# Substitutions in a nanobody modelled against MraZ

The starting design was a 112-residue nanobody (VHH), modelled against a largely helical surface of the transcriptional regulator MraZ from Actinomycetota.

Target sequence: MFFGEYEHAIDDKSRLTLPARFRDAMAGGVVLAKGLDGSVDVYPRATWEMNVVERIGRLDPLLPDTRLLQRHFFGGASEDTPDKQGRVHLPAALVRHGKLAKEVTVVGNYDHLEIWDRAAWAERLERIEGSADNVAQRLAEQHG

Starting design: EVQLVESGGGLVQAGGSLRLSCVASGIEKLSGYVAWYRQPPGNERDWVATIGSGQANYADSVKGRFTVSRDNAKNTLYLQMNSLEPEDTATYYCWDLANQIWGQGTLVTVSS

Residues are numbered sequentially along each chain, not by an antibody scheme. All structures and binding outcomes described here were computed, and none was measured.

The nanobody used all three CDR loops and part of its framework. In CDR1, Tyr33 lay against the target's Trp48, Val53 and Phe74 and hydrogen-bonded to Trp48 and Glu79. CDR2 met the helix bearing Glu49, Val53 and Glu54, while CDR3 covered the target's Arg67, Gln70, Arg71 and Phe74. The binder's framework residues Tyr37 and Trp102 rested on the target's loop at Pro61.

Each mutant was made from the best design so far and compared with it. Substitutions were carried forward only when the mutant improved on that design.

## 1. Positions 53 and 95

Changing serine 53 to tyrosine and tryptophan 95 to tyrosine was predicted to be harmful. In CDR2, Ser53 had hydrogen-bonded to the target's Glu49 and Glu79. In CDR3, Trp95 had packed on Pro61 and Arg67 and hydrogen-bonded to Gln70. The mutant could not be placed reliably, but tyrosine may have been too bulky for the first site or a poor match for the indole's shape at the second.

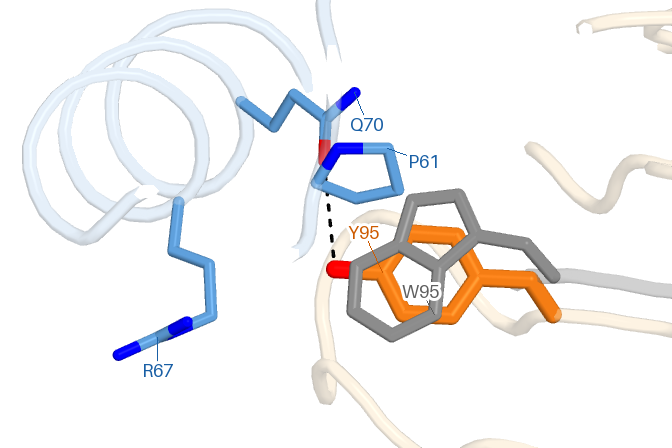
Tryptophan 95 to tyrosine beside the target's Pro61, Arg67 and Gln70, with the old side chain gray, the new one orange and target residues blue. Only one of the repeated predictions is pictured each time, with dashes for its possible hydrogen bonds; the text counts only contacts that most of the models share.

## 2. Positions 97 and 98

With leucine 97 changed to phenylalanine and alanine 98 to glutamine, the nanobody was expected to be a weaker binder. Both CDR3 residues had lain against the target's Phe74, and Leu97 also touched Gly57 and Gln70. No dependable pose emerged. A rigid ring and a longer, polar side chain may have fitted this nonpolar patch poorly.

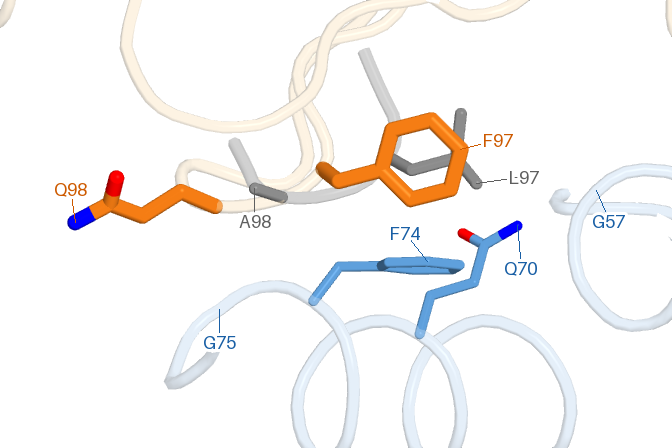
Leucine 97 to phenylalanine and alanine 98 to glutamine, near the target's Gly57, Gln70, Phe74 and Gly75.

## 3. Positions 52 and 57

Substituting glycine 52 to aspartate and asparagine 57 to aspartate was predicted to be harmful. In CDR2, Gly52 had only grazed the target's Glu49, while Asn57 had hydrogen-bonded to that residue's backbone and packed on Glu54. The mutant's position was uncertain, but bringing carboxylates up to these glutamates plausibly caused repulsion.

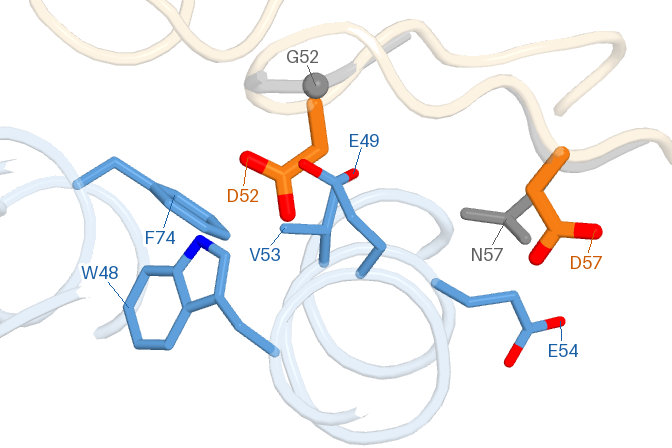
Glycine 52 and asparagine 57 to aspartate, overlaid on the earlier pose near the target's Trp48, Glu49, Val53 and Glu54.

## 4. Positions 50, 95 and 100

The mutant combining threonine 50 to histidine, tryptophan 95 to asparagine and glutamine 100 to tyrosine was expected to be a weaker binder. Thr50 in CDR2 had contacted the target's Val53 and the Gly57 backbone. Gln100 in CDR3 had lain along Arg67 and Arg71, hydrogen-bonding to the latter. Asparagine offers little of tryptophan's surface for covering Pro61, although without a reliable pose no single cause could be identified.

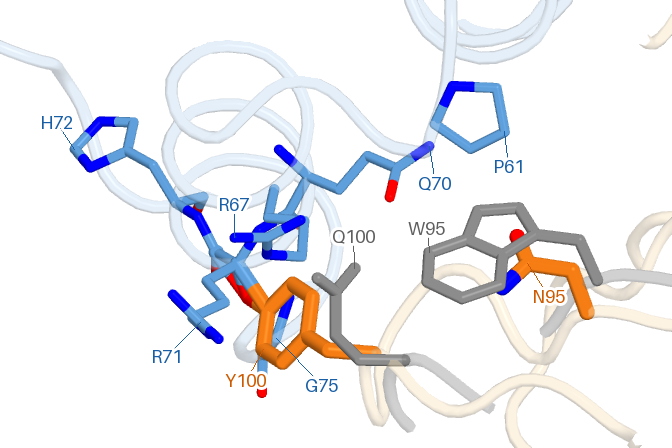
Tryptophan 95 to asparagine and glutamine 100 to tyrosine, near the target's Pro61, Arg67, Gln70 and Arg71.

## 5. Positions 52 and 53

Glycine 52 to arginine, paired with serine 53 to threonine, was predicted to be harmful. Arginine might in principle complement the target's Glu49 and Glu79, but the model settled on no clear arrangement. Its length, or threonine's extra methyl group, may have disturbed the hydrogen bonds that Ser53 had made to those glutamates.

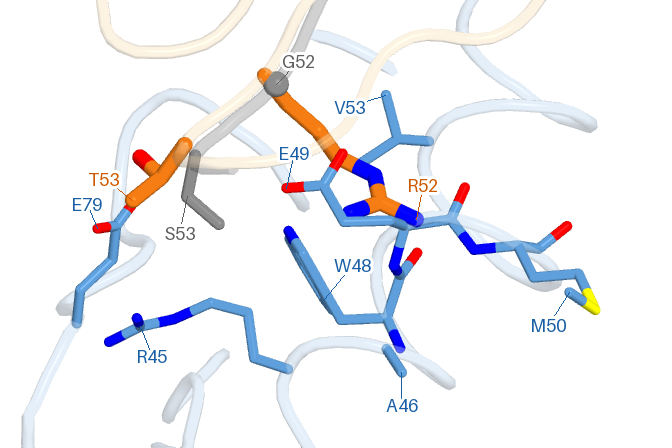
Glycine 52 to arginine and serine 53 to threonine, overlaid on the earlier pose near the target's Trp48, Glu49 and Glu79.

## 6. Positions 32 and 98

Changing glycine 32 to lysine and alanine 98 to valine was predicted to be helpful. Gly32 in CDR1 had made no consistent contact, whereas Lys32 formed a salt bridge with the target's Glu79. Val98 kept alanine's contact with Phe74 and also reached Gly75. Charge pairing and fuller nonpolar packing apparently outweighed the loss of the binder's Tyr33 hydrogen bond to Glu79 and its Leu97 contact with Gly57. Both substitutions were carried forward.

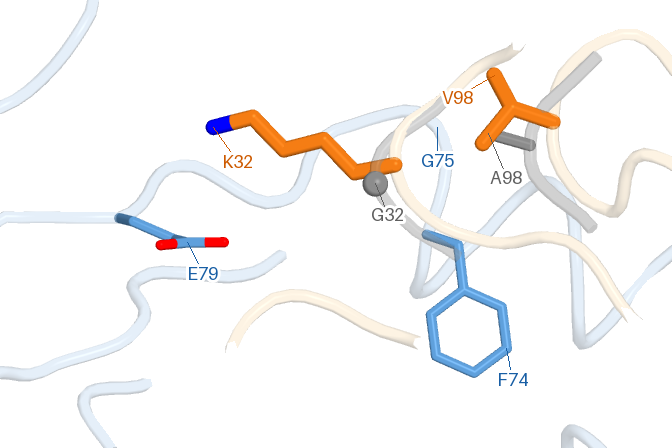
Glycine 32 to lysine and alanine 98 to valine, with the target's Phe74, Gly75 and Glu79.

## 7. Positions 52 and 57

A much weaker binder was expected from glycine 52 to isoleucine together with asparagine 57 to tyrosine. In the best design so far, Gly52 brushed the target's Glu49 and Asn57 rested on Glu54. These light contacts did not explain so large a decline, and the mutant had no trustworthy pose to examine.

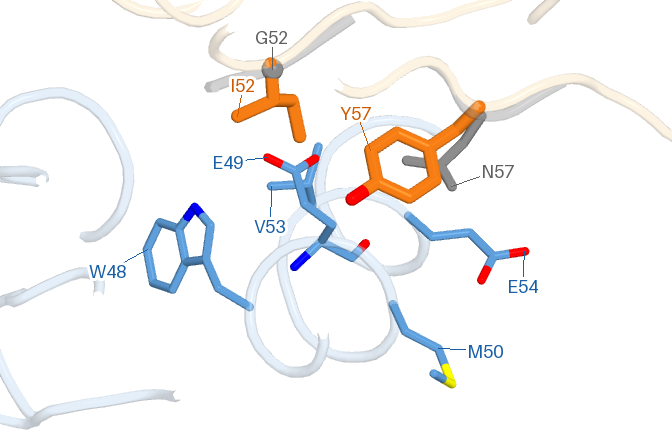
Glycine 52 to isoleucine and asparagine 57 to tyrosine, overlaid on the earlier pose near the target's Glu49, Val53 and Glu54.

## 8. Positions 52, 53 and 98

Together, glycine 52 to tyrosine, serine 53 to threonine and valine 98 to glycine were predicted to be very harmful. Glycine removed the side chain that had covered the target's Phe74 and Gly75, and threonine again altered the serine bonded to Glu49 and Glu79. Either could have contributed. The binding mode was unresolved, so the effect of Tyr52 could not be judged.

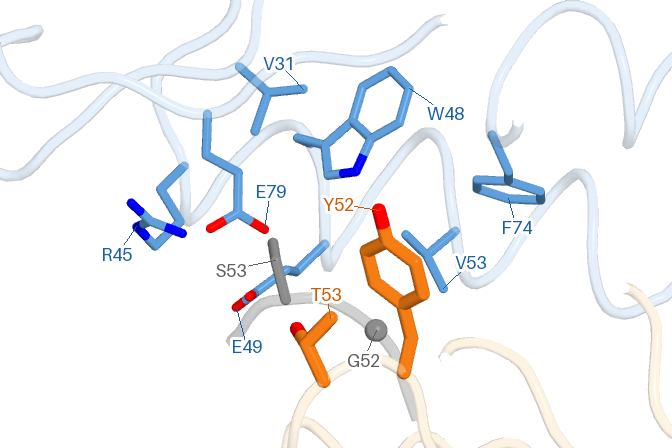
Glycine 52 to tyrosine and serine 53 to threonine, near the target's Arg45, Trp48, Glu49 and Glu79.

## 9. Positions 33 and 100

The nanobody bearing tyrosine 33 to phenylalanine and glutamine 100 to serine was expected to be a far weaker binder. Phenylalanine retained a ring but lacked the hydroxyl that had hydrogen-bonded to the target's Trp48. Serine offered less surface than glutamine to Arg67 and Arg71. Either loss may have mattered, though no reliable complex was obtained.

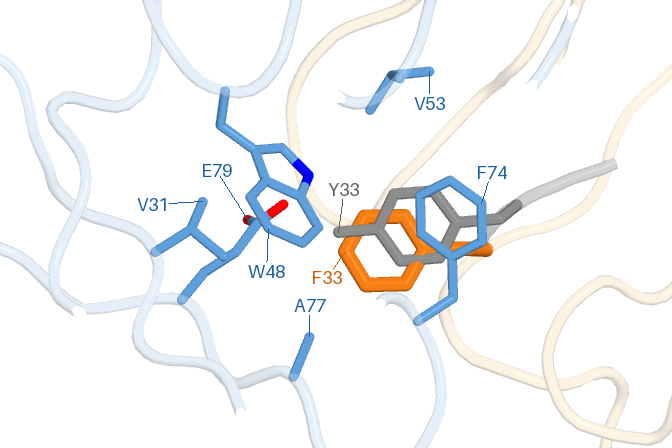
Tyrosine 33 to phenylalanine, among the target's Trp48, Val53, Phe74 and Glu79.

## 10. Positions 33 and 100

Tyrosine 33 to aspartate with glutamine 100 to methionine was predicted to be strongly harmful. Aspartate replaced the ring that had packed on the target's Trp48, Val53 and Phe74 with a negative charge near Glu79, probably a poor exchange. Methionine changed the contact with Arg67 and Arg71, but the uncertain pose left its role unclear.

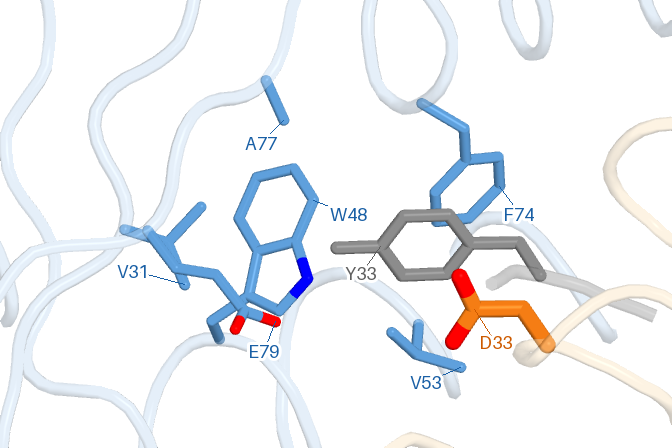
Tyrosine 33 to aspartate, among the target's Trp48, Val53, Phe74 and Glu79.

## 11. Positions 33 and 97

Changing tyrosine 33 to lysine and leucine 97 to histidine gave what was expected to be a much weaker binder. Both original residues had packed on the target's Phe74, with Leu97 also against Gln70. The mutant found no convincing placement. Charged or polar groups probably covered this hydrophobic surface less well.

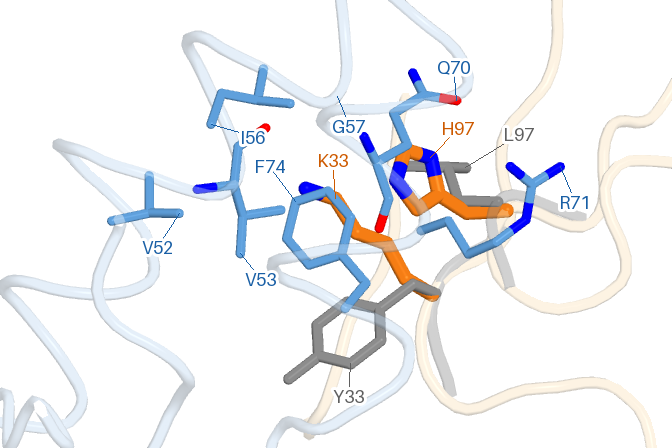
Tyrosine 33 to lysine and leucine 97 to histidine, overlaid on the earlier pose near the target's Val53, Gln70 and Phe74.

## 12. Positions 34, 57 and 100

The combination of valine 34 to methionine, asparagine 57 to valine and glutamine 100 to proline was predicted to be helpful. Position 34 in CDR1 made no steady target contact before or after. Val57 packed on the target's Glu49 and Val53, where asparagine had touched Glu54. Pro100 stayed against Arg67 and Arg71 without glutamine's hydrogen bond, and its ring may have stiffened CDR3.

Elsewhere, the binder's Tyr33 regained its bond to Glu79 but left Val53, and its framework Arg45 came to rest on the target's Pro61 and Leu62. The binder's Tyr37 and Thr50 lost hydrogen bonds to the backbone of Leu59 and Gly57, respectively. The gain could not be assigned to one substitution, and all three were kept.

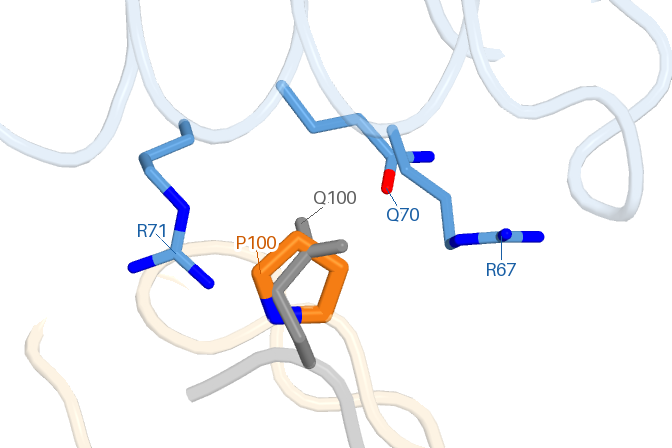
Glutamine 100 to proline, beside the target's Arg67, Gln70 and Arg71.

## 13. Positions 97 and 99

Leucine 97 to glutamine plus asparagine 99 to aspartate was predicted to be very harmful. In CDR3, Leu97 had packed on the target's Gln70 and Phe74, while Asn99 scarcely reached Arg71. Any attraction between aspartate and that arginine may have been outweighed by putting a polar amide against Phe74, but the pose was too uncertain to show this.

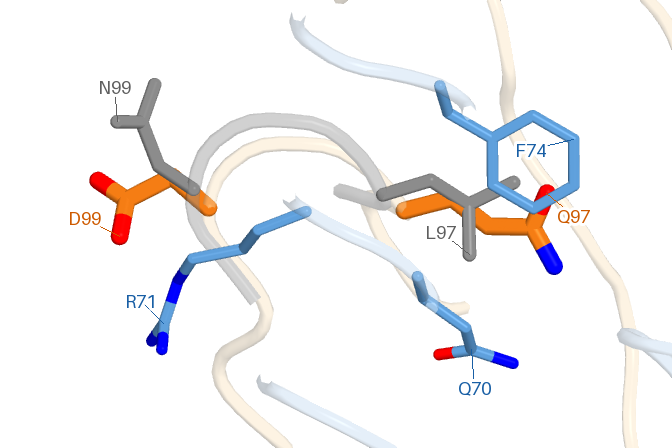
Leucine 97 to glutamine and asparagine 99 to aspartate, near the target's Gln70, Arg71 and Phe74.

## 14. Positions 52 and 55

With glycine 52 changed to tyrosine and glutamine 55 to tyrosine, the nanobody was expected to be a much stronger binder. Both original CDR2 residues had made only marginal contact. Tyr52 now packed on the target's Trp48, Glu49 and Glu79 and hydrogen-bonded to Glu49, while Tyr55 lay against the target's Arg45. The binder's Lys32 salt bridge to Glu79, which had lapsed, returned.

The rings probably filled unused surface, with a hydroxyl suited to the acidic surroundings. Tyr52 had also appeared in mutant 8, which suggested that the accompanying substitutions or the earlier background caused that decline. Both tyrosines were carried forward.

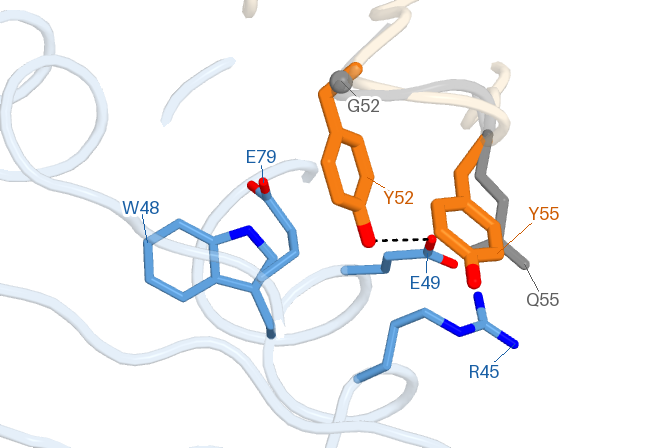
Glycine 52 and glutamine 55 to tyrosine, with the target's Arg45, Trp48, Glu49 and Glu79.

## 15. Positions 33, 52 and 55

Substituting tyrosine 33 to glutamate, tyrosine 52 to tryptophan and tyrosine 55 to aspartate was predicted to be severely harmful. The mutant lacked the hydroxyls bonded to the target's Trp48, Glu49 and Glu79, along with the rings packed on Phe74 and the target's Arg45. It had no well-defined pose, but added negative charge on this acidic face probably compounded those losses.

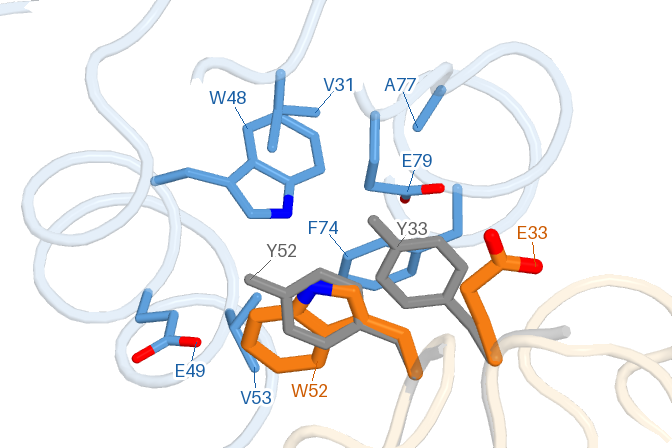
Tyrosine 33 to glutamate and tyrosine 52 to tryptophan, overlaid on the earlier pose near the target's Trp48, Glu49, Phe74 and Glu79.

## 16. Positions 52 and 100

A far weaker binder was expected after changing tyrosine 52 to glutamate and proline 100 to glutamine. Glu52 formed a salt bridge with the target's Arg45 and touched Val53, but it gave up tyrosine's packing on Trp48 and sat close to the like-charged Glu49 and Glu79. The binder's Lys32 also approached the target's Arg45, and its Tyr33 lost contact with Ala77 and Glu79. Gln100 kept proline's packing partners and added hydrogen bonds to Arg71 and the Arg67 backbone. Repulsion and lost packing apparently outweighed the new polar bonds.

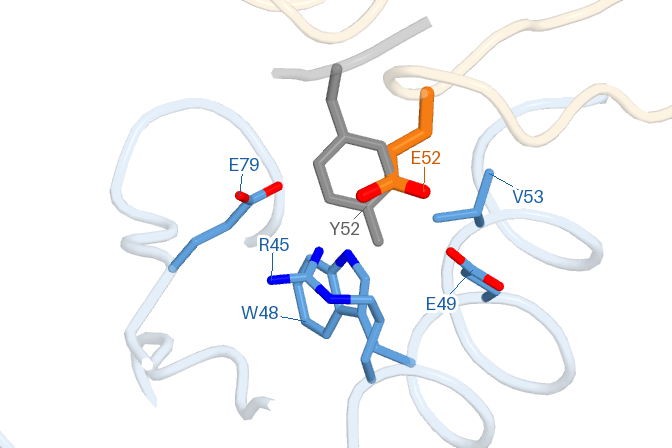
Tyrosine 52 to glutamate, among the target's Arg45, Trp48, Glu49, Val53 and Glu79.

## 17. Positions 55 and 100

Tyrosine 55 to aspartate with proline 100 to glutamine was predicted to be very harmful. Aspartate might have paired with the target's Arg45, but it removed the ring resting there and added charge near Glu49. Glutamine may have loosened CDR3 against Arg67 and Arg71. No reliable pose was available to distinguish these possibilities.

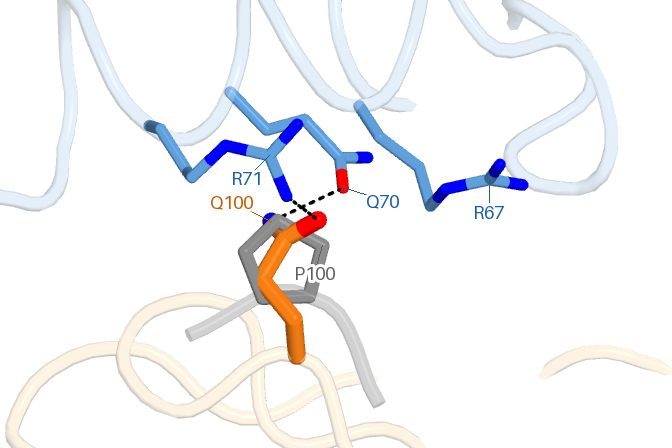
Proline 100 to glutamine, beside the target's Arg67, Gln70 and Arg71.

## The best design and what the target favors

Mutant 14 was the best design overall and was expected to be a much stronger binder than the start, with a confidently modelled interface. It carried Lys32, Met34, Tyr52, Tyr55, Val57, Val98 and Pro100.

Final design: EVQLVESGGGLVQAGGSLRLSCVASGIEKLSKYMAWYRQPPGNERDWVATIYSGYAVYADSVKGRFTVSRDNAKNTLYLQMNSLEPEDTATYYCWDLVNPIWGQGTLVTVSS

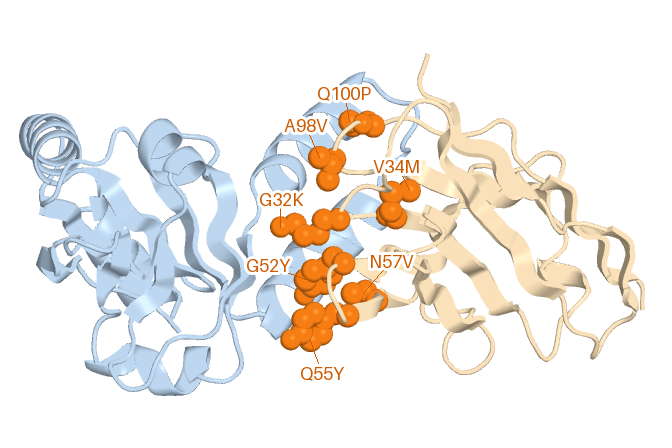
The whole final complex, with the target pale blue, the binder pale orange and side chains that differ from the start as orange spheres.

Because substitutions were always made in groups, preferences at single positions remain inferences. Around the target's Trp48, Glu49 and Glu79, the predictions favored tyrosines at binder positions 33 and 52, which supplied both packing and hydrogen bonds. They also favored lysine at 32 and a small serine at 53 to engage Glu79, tyrosine at 55 against the target's Arg45, and a compact valine at 57 against Val53.

Near the target's Phe74, the predictions favored the aliphatic Leu97 and Val98, with Pro100 against Arg67 and Arg71. The target's loop at Pro61 and Leu62 was covered by the binder's Trp95 and framework Tyr37, Arg45 and Trp102. Trp95 also hydrogen-bonded to Gln70.

The predictions argued against acidic side chains at binder positions 33, 52, 55 and 57, even where a salt bridge was available, and against polar replacements facing Phe74. Every mutant that replaced the binder's Tyr33, Ser53, Trp95 or Leu97 was expected to be a weaker binder, so the predictions favored preserving these residues and adding contacts at the lightly engaged positions around them.